Side-chain swaps in a minibinder for a MarR family regulator

The binder covers a surface built from helices, strands and loops, where nonpolar side chains lie among polar and charged ones. This surface belongs to the target, a MarR family winged helix-turn-helix transcriptional regulator from Candidatus Binatus sp.

Target sequence: MMQQLSRMKDIHLAIEQLGILSELFEERRASLARDAGVTVEQWRVLEQIETEHFVPSMFARSRESSQAAVSRILGQLLNDGLIEVAIAARDRRHRNYALTKKGRRILRSMREARQAAIDAIWTDFPAAELANFRHFARRLTERIEAYARRESGKTAPDVAPRLAF

Starting binder, 70 residues: MKPFRILMRAFFTALRLGDLDSARFLLQDARDFGADNISRGAVTPSEAREIRRMARYMQRRLDRAVRAAS

Computed backbone of the complex, before any changes:
């Protein structure tokens, strides 16, 4: 009885702590984007253009965004000189956008700021502790996704089960 | 107006190079950008008229190029 109640308390506390971490990471992402002079959504588009995986219709679908919202982001990035149109004769399957030098510099600056935060927050943890956390978090993610798929099969949820963790 | 003009210039470059797929996508992006700015009032009435006129012209040019390639 006492051990089972203590385990349930630990579970509830862990769930609450995960929520707090999620909010802190979201606030950190917003702060990093703001310091770079971009929105979080602009940042995501810049990263996808950098990897050459950006297709506006697929991005809108994956973000549950309207096509108008994606067009607004592209217009903002063009207007600010962070991206340019590049007509690539060899790859006609993709949209014709590329990062400018300014766009690449902004992403590099953001990666450097992220690395500085990693060095300050994460690297003092023992390597074994970090590995155990990574393994547990991955296993928890798989279990949550499996549970959500099962619940989707029972009823149609208002919130899509593909919410990121 | 600047992002619309960027897309329009790129559209005509794609037409000149015979890259009809790029031209089609650039026209769609220009239309989407123009429609969004008109609907939220981010352009003047004069700019909205110019956007609509140029988008129609771009569509006619694309249609002509597509017919010529068939």
């Amino acid at each position: 009885m006492m051990q089972q109640l203590s385990r349930m308390k630990d579970i509830h506390l862990a769930i609450e702590q995960l929520g707090i971490l999620s909010e802190l990471f979201e606030e950190r992402r917003a702060s990093l984007a703001r310091d770079a002079g971009v929105t979080v959504e602009q940042w995501r588009v810049l990263e996808q253009i950098e990897t050459e995986h950006f297709v506006p219709s697929m991005f809108a679908r994956s973000r549950e965004s309207s096509q108008a919202a994606v067009s607004r982001i592209l217009g903002q990035l063009l207007n600010d000189g962070l991206i340019e149109v590049a007509i690539a004769a060899r790859d006609r399957r993709h949209r014709n956008y590329a990062l400018t030098k300014k766009g690449r510099r902004i992403l590099r600056s953001m990666r450097e700021a992220r690395q500085a935060a990693i060095d300050a927050i994460w690297t003092d943890f023992p390597a074994a502790e970090l590995a155990n956390f990574r393994h547990f978090a991955r296993r928890l993610t798989e279990r949550i996704e499996a549970y959500a798929r099962r619940e989707s099969g029972k009823t149609a949820p208002d919130v899509a089960p593909r919410l990121a963790f | 107006m600047k992002p619309f003009r960027i897309l329009m210039r790129a559209f005509f470059t794609a037409l000149r190079l015979g890259d009809l797929d790029s031209a089609r996508f650039l026209l769609q992006d220009a239309r989407d950008f123009g429609a969004d700015n008109i609907s939220r009032g981010a352009v003047t009435p004069s700019e909205a008229r110019e956007i609509r006129r140029m988008a129609r012209y771009m569509q006619r040019r694309l249609d002509r190029a597509v017919r010529a390639a068939s």

Every structure and binding outcome here is computed, not measured. Each variant is made from the running best, initially the starting binder, and compared with it. Swaps are always in the binder, and target residues are marked as such.

Problem. What happens with glutamate in place of Leu7 and serine in place of Gln28? Leu7, in helix 1, rests against target Leu78 and Tyr97, while Gln28, in helix 2, has no steady target partner.

Solution. The pair is predicted to be very harmful, and no reliable pose emerges. A charge on a nonpolar patch is the likely cause, though the swaps are not tested separately.

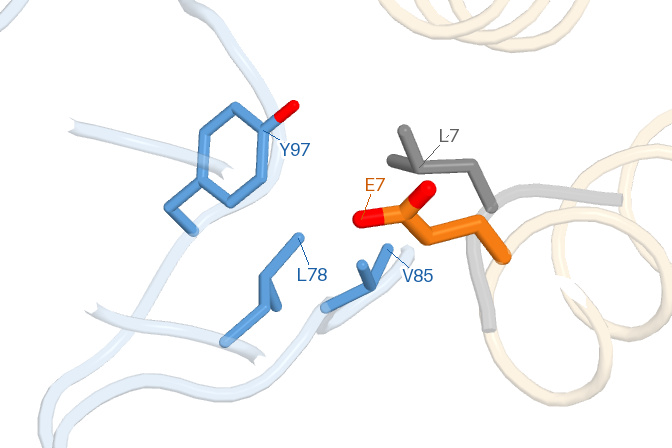
Glutamate in place of Leu7, overlaid on the earlier pose, with the old side chain gray, the new one orange and target Leu78, Val85 and Tyr97 blue. In every panel, a dashed line is a polar contact in that particular model; the description keeps to bonds found in a majority of the models.

Problem. In helix 2, Asp21 grazes target Arg92 and Leu26 lies against target Val85. How does the binder fare with glutamate in place of Asp21 and glutamine in place of Leu26?

Solution. The modelled interface deteriorates sharply, leaving the binder's placement uncertain. A polar amide may be a poor partner for valine, but either swap could contribute.

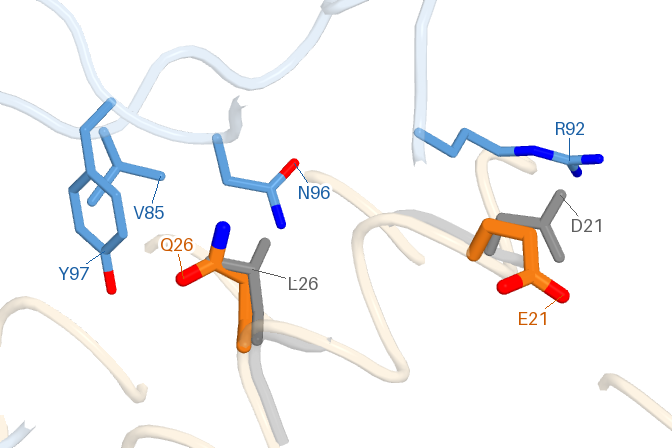
Glutamine in place of Leu26 and glutamate in place of Asp21, with target Val85, Arg92, Asn96 and Tyr97.

Problem. Arg40, in helix 2, presses against target Arg72, bringing like charges close. What does glutamate in place of Arg40 do?

Solution. It is predicted to diminish binding. No dependable pose is found, so contacts cannot explain why an opposite charge fares worse. Arginine's packing may outweigh the repulsion.

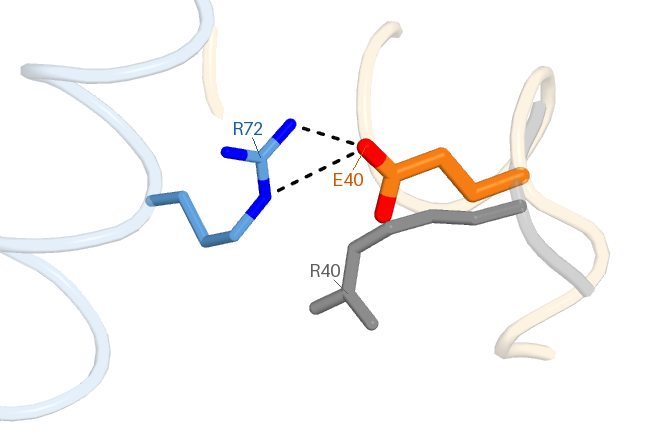
Glutamate in place of Arg40, with target Arg72.

Problem. What follows from glutamate in place of Phe25 and tryptophan in place of Arg40? Phe25, in helix 2, makes no steady target contact, and Arg40 leans on target Arg72.

Solution. Together they are predicted to destabilize the complex. The binder has no convincing pose. Losing arginine may again matter, but the two effects cannot be separated.

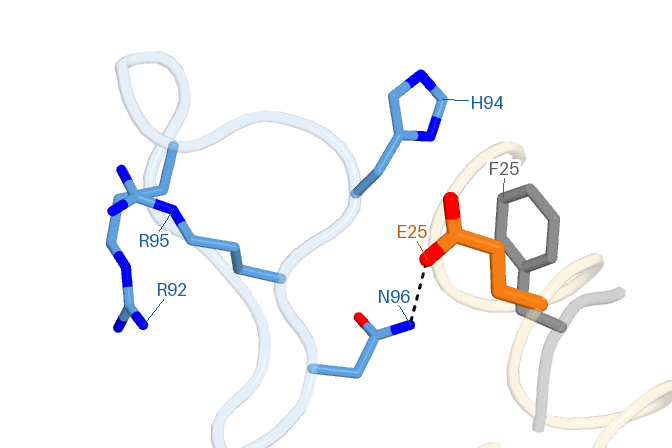
Glutamate in place of Phe25, with target Arg92, His94, Arg95 and Asn96.

Problem. Phe25 has no lasting partner on the target. What is the effect of asparagine in place of Phe25?

Solution. The modelled interface improves, and this variant becomes the running best. Asn25 forms a hydrogen bond with target Asn96. A small amide probably suits this polar loop better than a ring that lacks hydrogen-bonding groups.

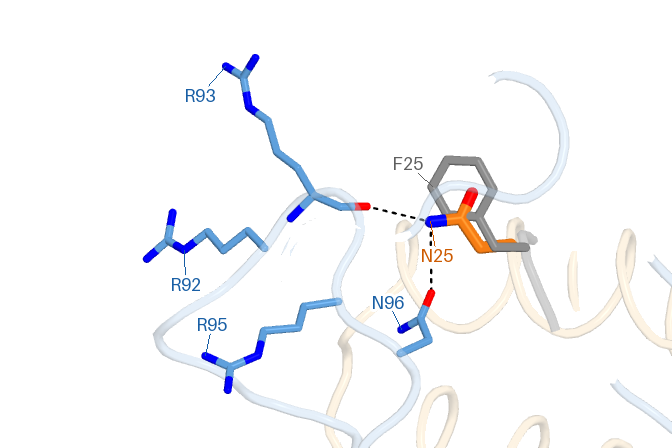
Asparagine in place of Phe25, with target Arg92, Arg93, Arg95 and Asn96.

Problem. Asp29, in helix 2, is hydrogen bonded to target Tyr97. How does glutamate in place of Asp29 compare?

Solution. The swap is predicted to diminish binding greatly, and it yields no trustworthy pose. The charge is unchanged, so the extra methylene may push the carboxylate out of position for the tyrosine hydroxyl.

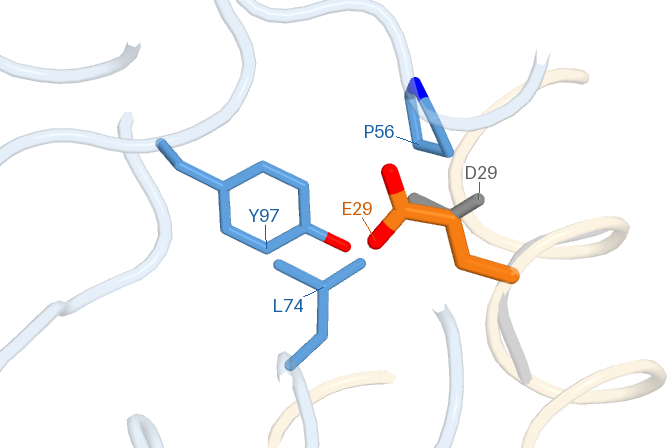
Glutamate in place of Asp29, overlaid on the earlier pose, with target Pro56, Leu74 and Tyr97.

Problem. Asp19, in the loop between helices 1 and 2, sits against target Ile87. What comes of leucine in place of Asp19?

Solution. A large destabilization of the complex is predicted. There is no reliable pose to explain it. Although leucine seems a natural partner for isoleucine, aspartate may help shape the binder's turn.

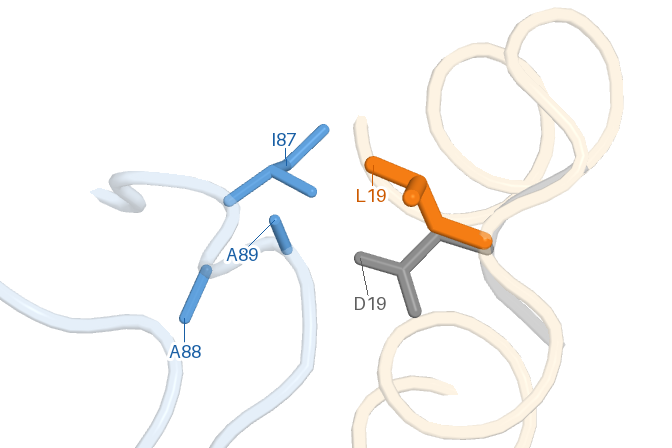
Leucine in place of Asp19, with target Ile87, Ala88 and Ala89.

Problem. What does serine in place of Asp32 do? The aspartate, in helix 2, makes a hydrogen bond to target Gln67.

Solution. It is predicted to be harmless but brings no gain, so the running best stays. Ser32 only brushes target Ser71, suggesting that the lost hydrogen bond contributes little.

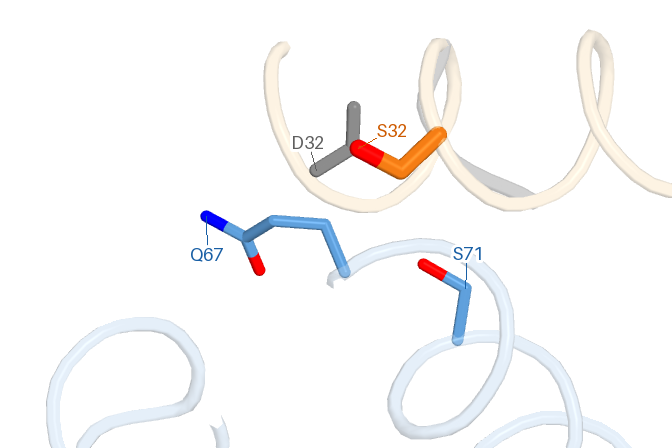
Serine in place of Asp32, with target Gln67 and Ser71.

Problem. Thr13, in helix 1, contacts target Ile87, and Asp32 bonds to target Gln67. What happens with glutamate in place of Thr13 and asparagine in place of Asp32?

Solution. The pair is predicted to boost binding, and both swaps join the running best. Glu13 still lies against target Ile87, Asn32 skims target Gln67 and Ser71, and binder Lys2 loses its hydrogen bond to the backbone of target Asn79. These contacts do not explain the gain, and neither swap can take sole credit.

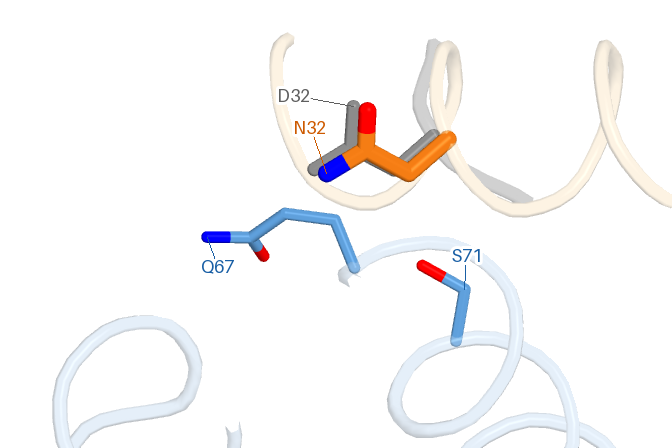
Asparagine in place of Asp32, with target Gln67 and Ser71.

Problem. Arg40 still lies alongside target Arg72. How does the binder fare with neutral glutamine in place of Arg40?

Solution. The modelled interface deteriorates. Gln40 hardly reaches target Arg72, so relief from repulsion apparently fails to repay the lost packing.

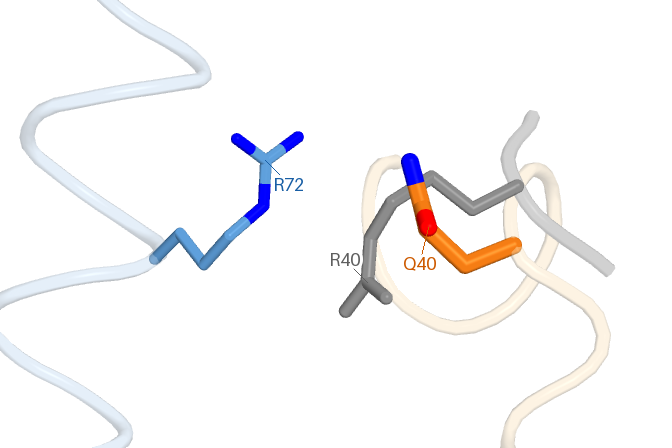
Glutamine in place of Arg40, with target Arg72.

Problem. Leu26 now nestles against target Val85 and Asn96. What is the effect of glutamate in place of Leu26?

Solution. This swap is predicted to be very harmful, and the binder cannot be placed with confidence. Burying a carboxylate costs it favorable contact with water. Along with the earlier glutamine variant, this suggests that the position needs a nonpolar side chain.

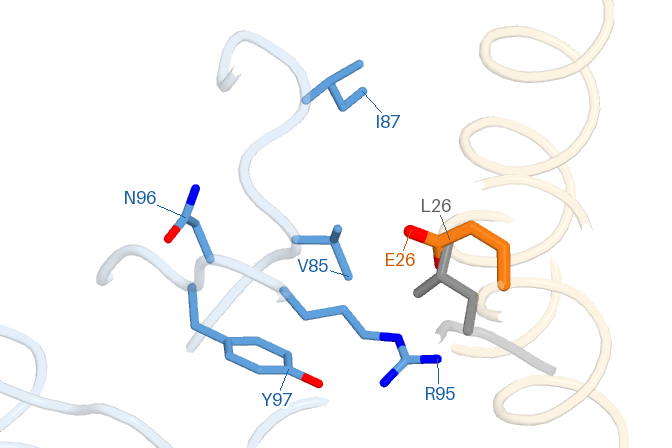
Glutamate in place of Leu26, with target Val85, Ile87, Arg95, Asn96 and Tyr97.

Problem. Leu17, in helix 1, lightly touches target Ile87. What follows from valine in place of Leu17?

Solution. Predicted binding is essentially unchanged, and the swap is not kept. Val17 makes a similarly faint contact, while binder Glu13 stops packing against target Ile87. Both contacts seem peripheral.

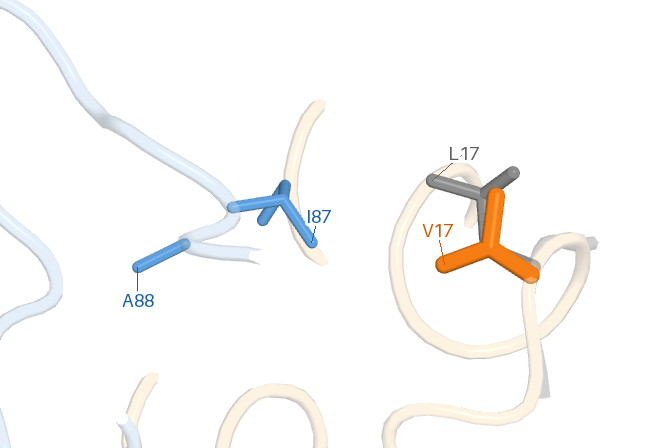
Valine in place of Leu17, with target Ile87 and Ala88.

Problem. In helix 2, Ser22 is hydrogen bonded to target Asn96, while Asp36 rests on target Ala68 and forms a salt bridge with target Arg72. What comes of asparagine in place of Ser22 and tryptophan in place of Asp36?

Solution. The modelled interface deteriorates severely. Asn22 keeps the hydrogen bond, but Trp36 lies on target Arg72 without a salt bridge. Binder Asp29 and Asn32 gain hydrogen bonds to target Ser71, and Asn32 meets target Ala68. Meanwhile binder Pro3 and Ile6 lose target Leu78, and binder Ala14 loses target Ile87. Added bulk may tilt helix 1 away, though neither swap is isolated.

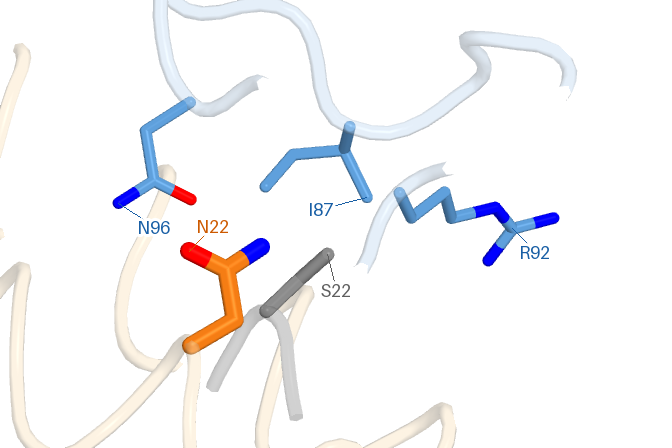
Asparagine in place of Ser22, with target Ile87, Arg92 and Asn96.

Problem. Asp21 now forms a salt bridge with target Arg92. What does glutamate in place of Asp21 do alone?

Solution. It is predicted to be harmless, with no gain, and the running best stands. Glu21 only grazes target Arg92, so the bridge appears dispensable. This points to glutamine at binder position 26 as the likelier problem in the earlier pair.

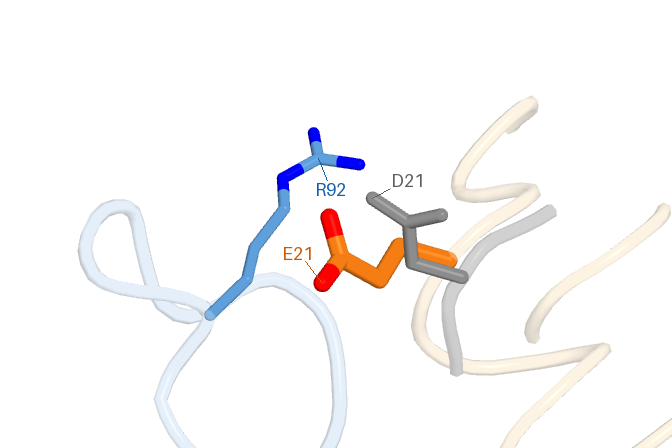
Glutamate in place of Asp21, with target Arg92.

Problem. What happens with threonine in place of Lys2 and phenylalanine in place of Ser22? Lys2, in helix 1, now just brushes target Asn79, and Ser22 bonds to target Asn96.

Solution. The pair is predicted to destabilize the complex greatly. Thr2 keeps the faint contact. Phe22 lies against target Val85, Ala86 and Asn96 without the hydrogen bond, and binder Ala14 and Asp19 lose their hold on target Ile87. Both variants that enlarge Ser22 fare poorly, hinting at crowding, but each carries another swap.

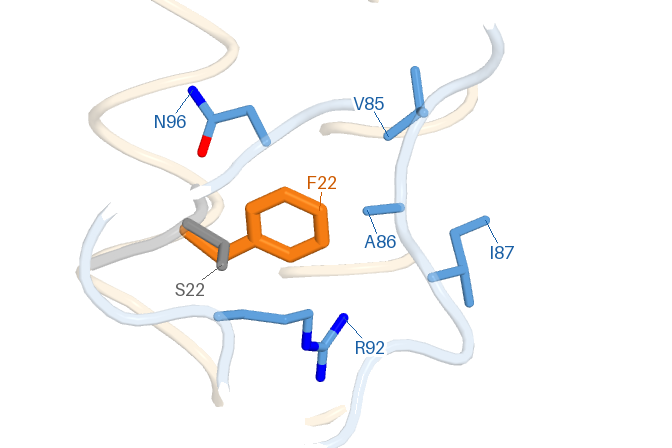
Phenylalanine in place of Ser22, with target Val85, Ala86, Ile87, Arg92 and Asn96.

Problem. Ala10, in helix 1, rests on target Val85. How does glycine in place of Ala10 compare?

Solution. The swap is predicted to be helpful and enters the running best. Gly10 only skims target Val85 and Ile87. Binder Lys2 regains its bond to the backbone of target Asn79, while binder Glu13 loses its packing against target Ile87. Glycine usually costs helix stability, but removing the methyl group may let this helix settle more favorably.

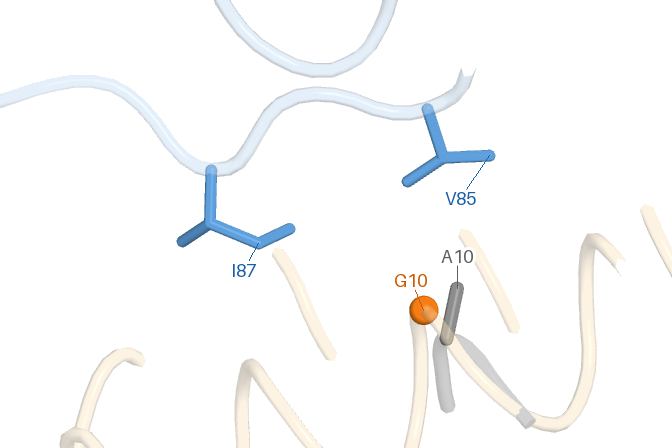
Glycine in place of Ala10, with target Val85 and Ile87.

Problem. Lys2 bonds to the backbone of target Asn79, and Phe33, in helix 2, covers target Gly75. What follows from arginine in place of Lys2 and isoleucine in place of Phe33?

Solution. The modelled interface is about as good as before, and neither swap is kept. Arg2 lies against target Asn79, and Ile33 against target Ser71 and Leu74. Binder Asp29 gains contact with target Leu74, and binder Asp36 shifts its packing from target Ala68 to target Arg72. The new contacts seem to offset those lost.

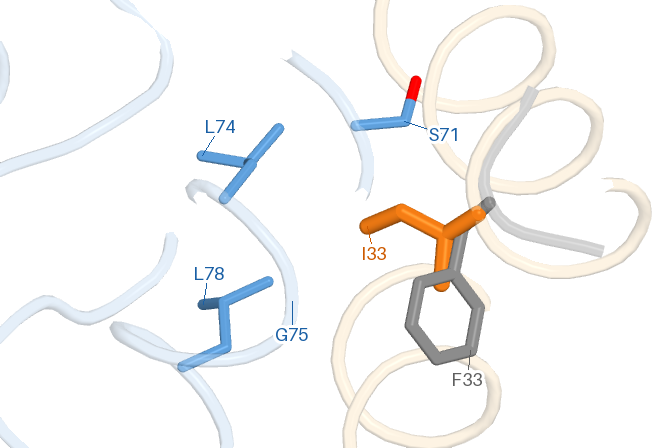
Isoleucine in place of Phe33, with target Ser71, Leu74, Gly75 and Leu78.

Problem. Arg40 remains against target Arg72. What is the effect of tyrosine in place of Arg40?

Solution. It is predicted to diminish binding sharply. Tyr40 makes scant contact with target Arg72. Aromatic rings can stack on arginine, but this one apparently cannot reproduce the original packing.

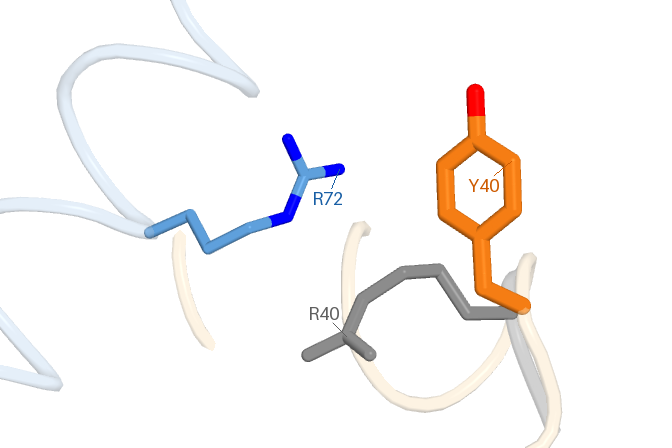
Tyrosine in place of Arg40, with target Arg72.

The best design overall has glycine in place of Ala10, glutamate in place of Thr13, and asparagine in place of both Phe25 and Asp32. Its interface is modelled with confidence and is predicted to be far better than the starting one.

Final sequence: MKPFRILMRGFFEALRLGDLDSARNLLQDARNFGADNISRGAVTPSEAREIRRMARYMQRRLDRAVRAAS

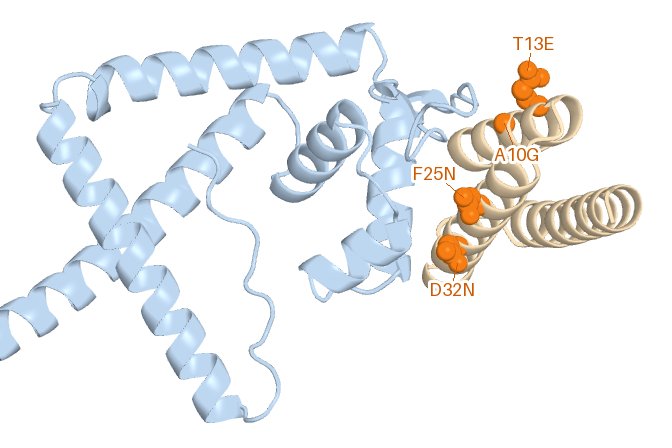
The final complex, with the target pale blue, the binder pale orange and side chains that differ from the start as orange spheres.

For this target, the predictions favor a nonpolar core, with binder Pro3, Ile6 and Leu7 around target Leu78, binder Leu26 on target Val85, and binder Phe33 over target Gly75. Isoleucine at position 33 is tolerated alongside arginine at position 2. Binder Ala14, Leu17, Asp19 and Ser22 surround target Ile87, and glycine is preferred to alanine at position 10.

Among polar contacts, the predictions favor short side chains: binder Ser22 for target Asn96, binder Asp29 for target Tyr97, and binder Asp36 for target Arg72. Asparagine is preferred to phenylalanine at position 25, although its hydrogen bond is not among the final contacts. At position 40, arginine does better than every alternative tried, despite the like charge opposite.

The predictions argue against polar or charged groups at binder position 26, a longer acid at 29 and leucine at 19. Less certainly, since the evidence comes from paired swaps, they also disfavor a charge at 7 and added bulk at 22 or 36.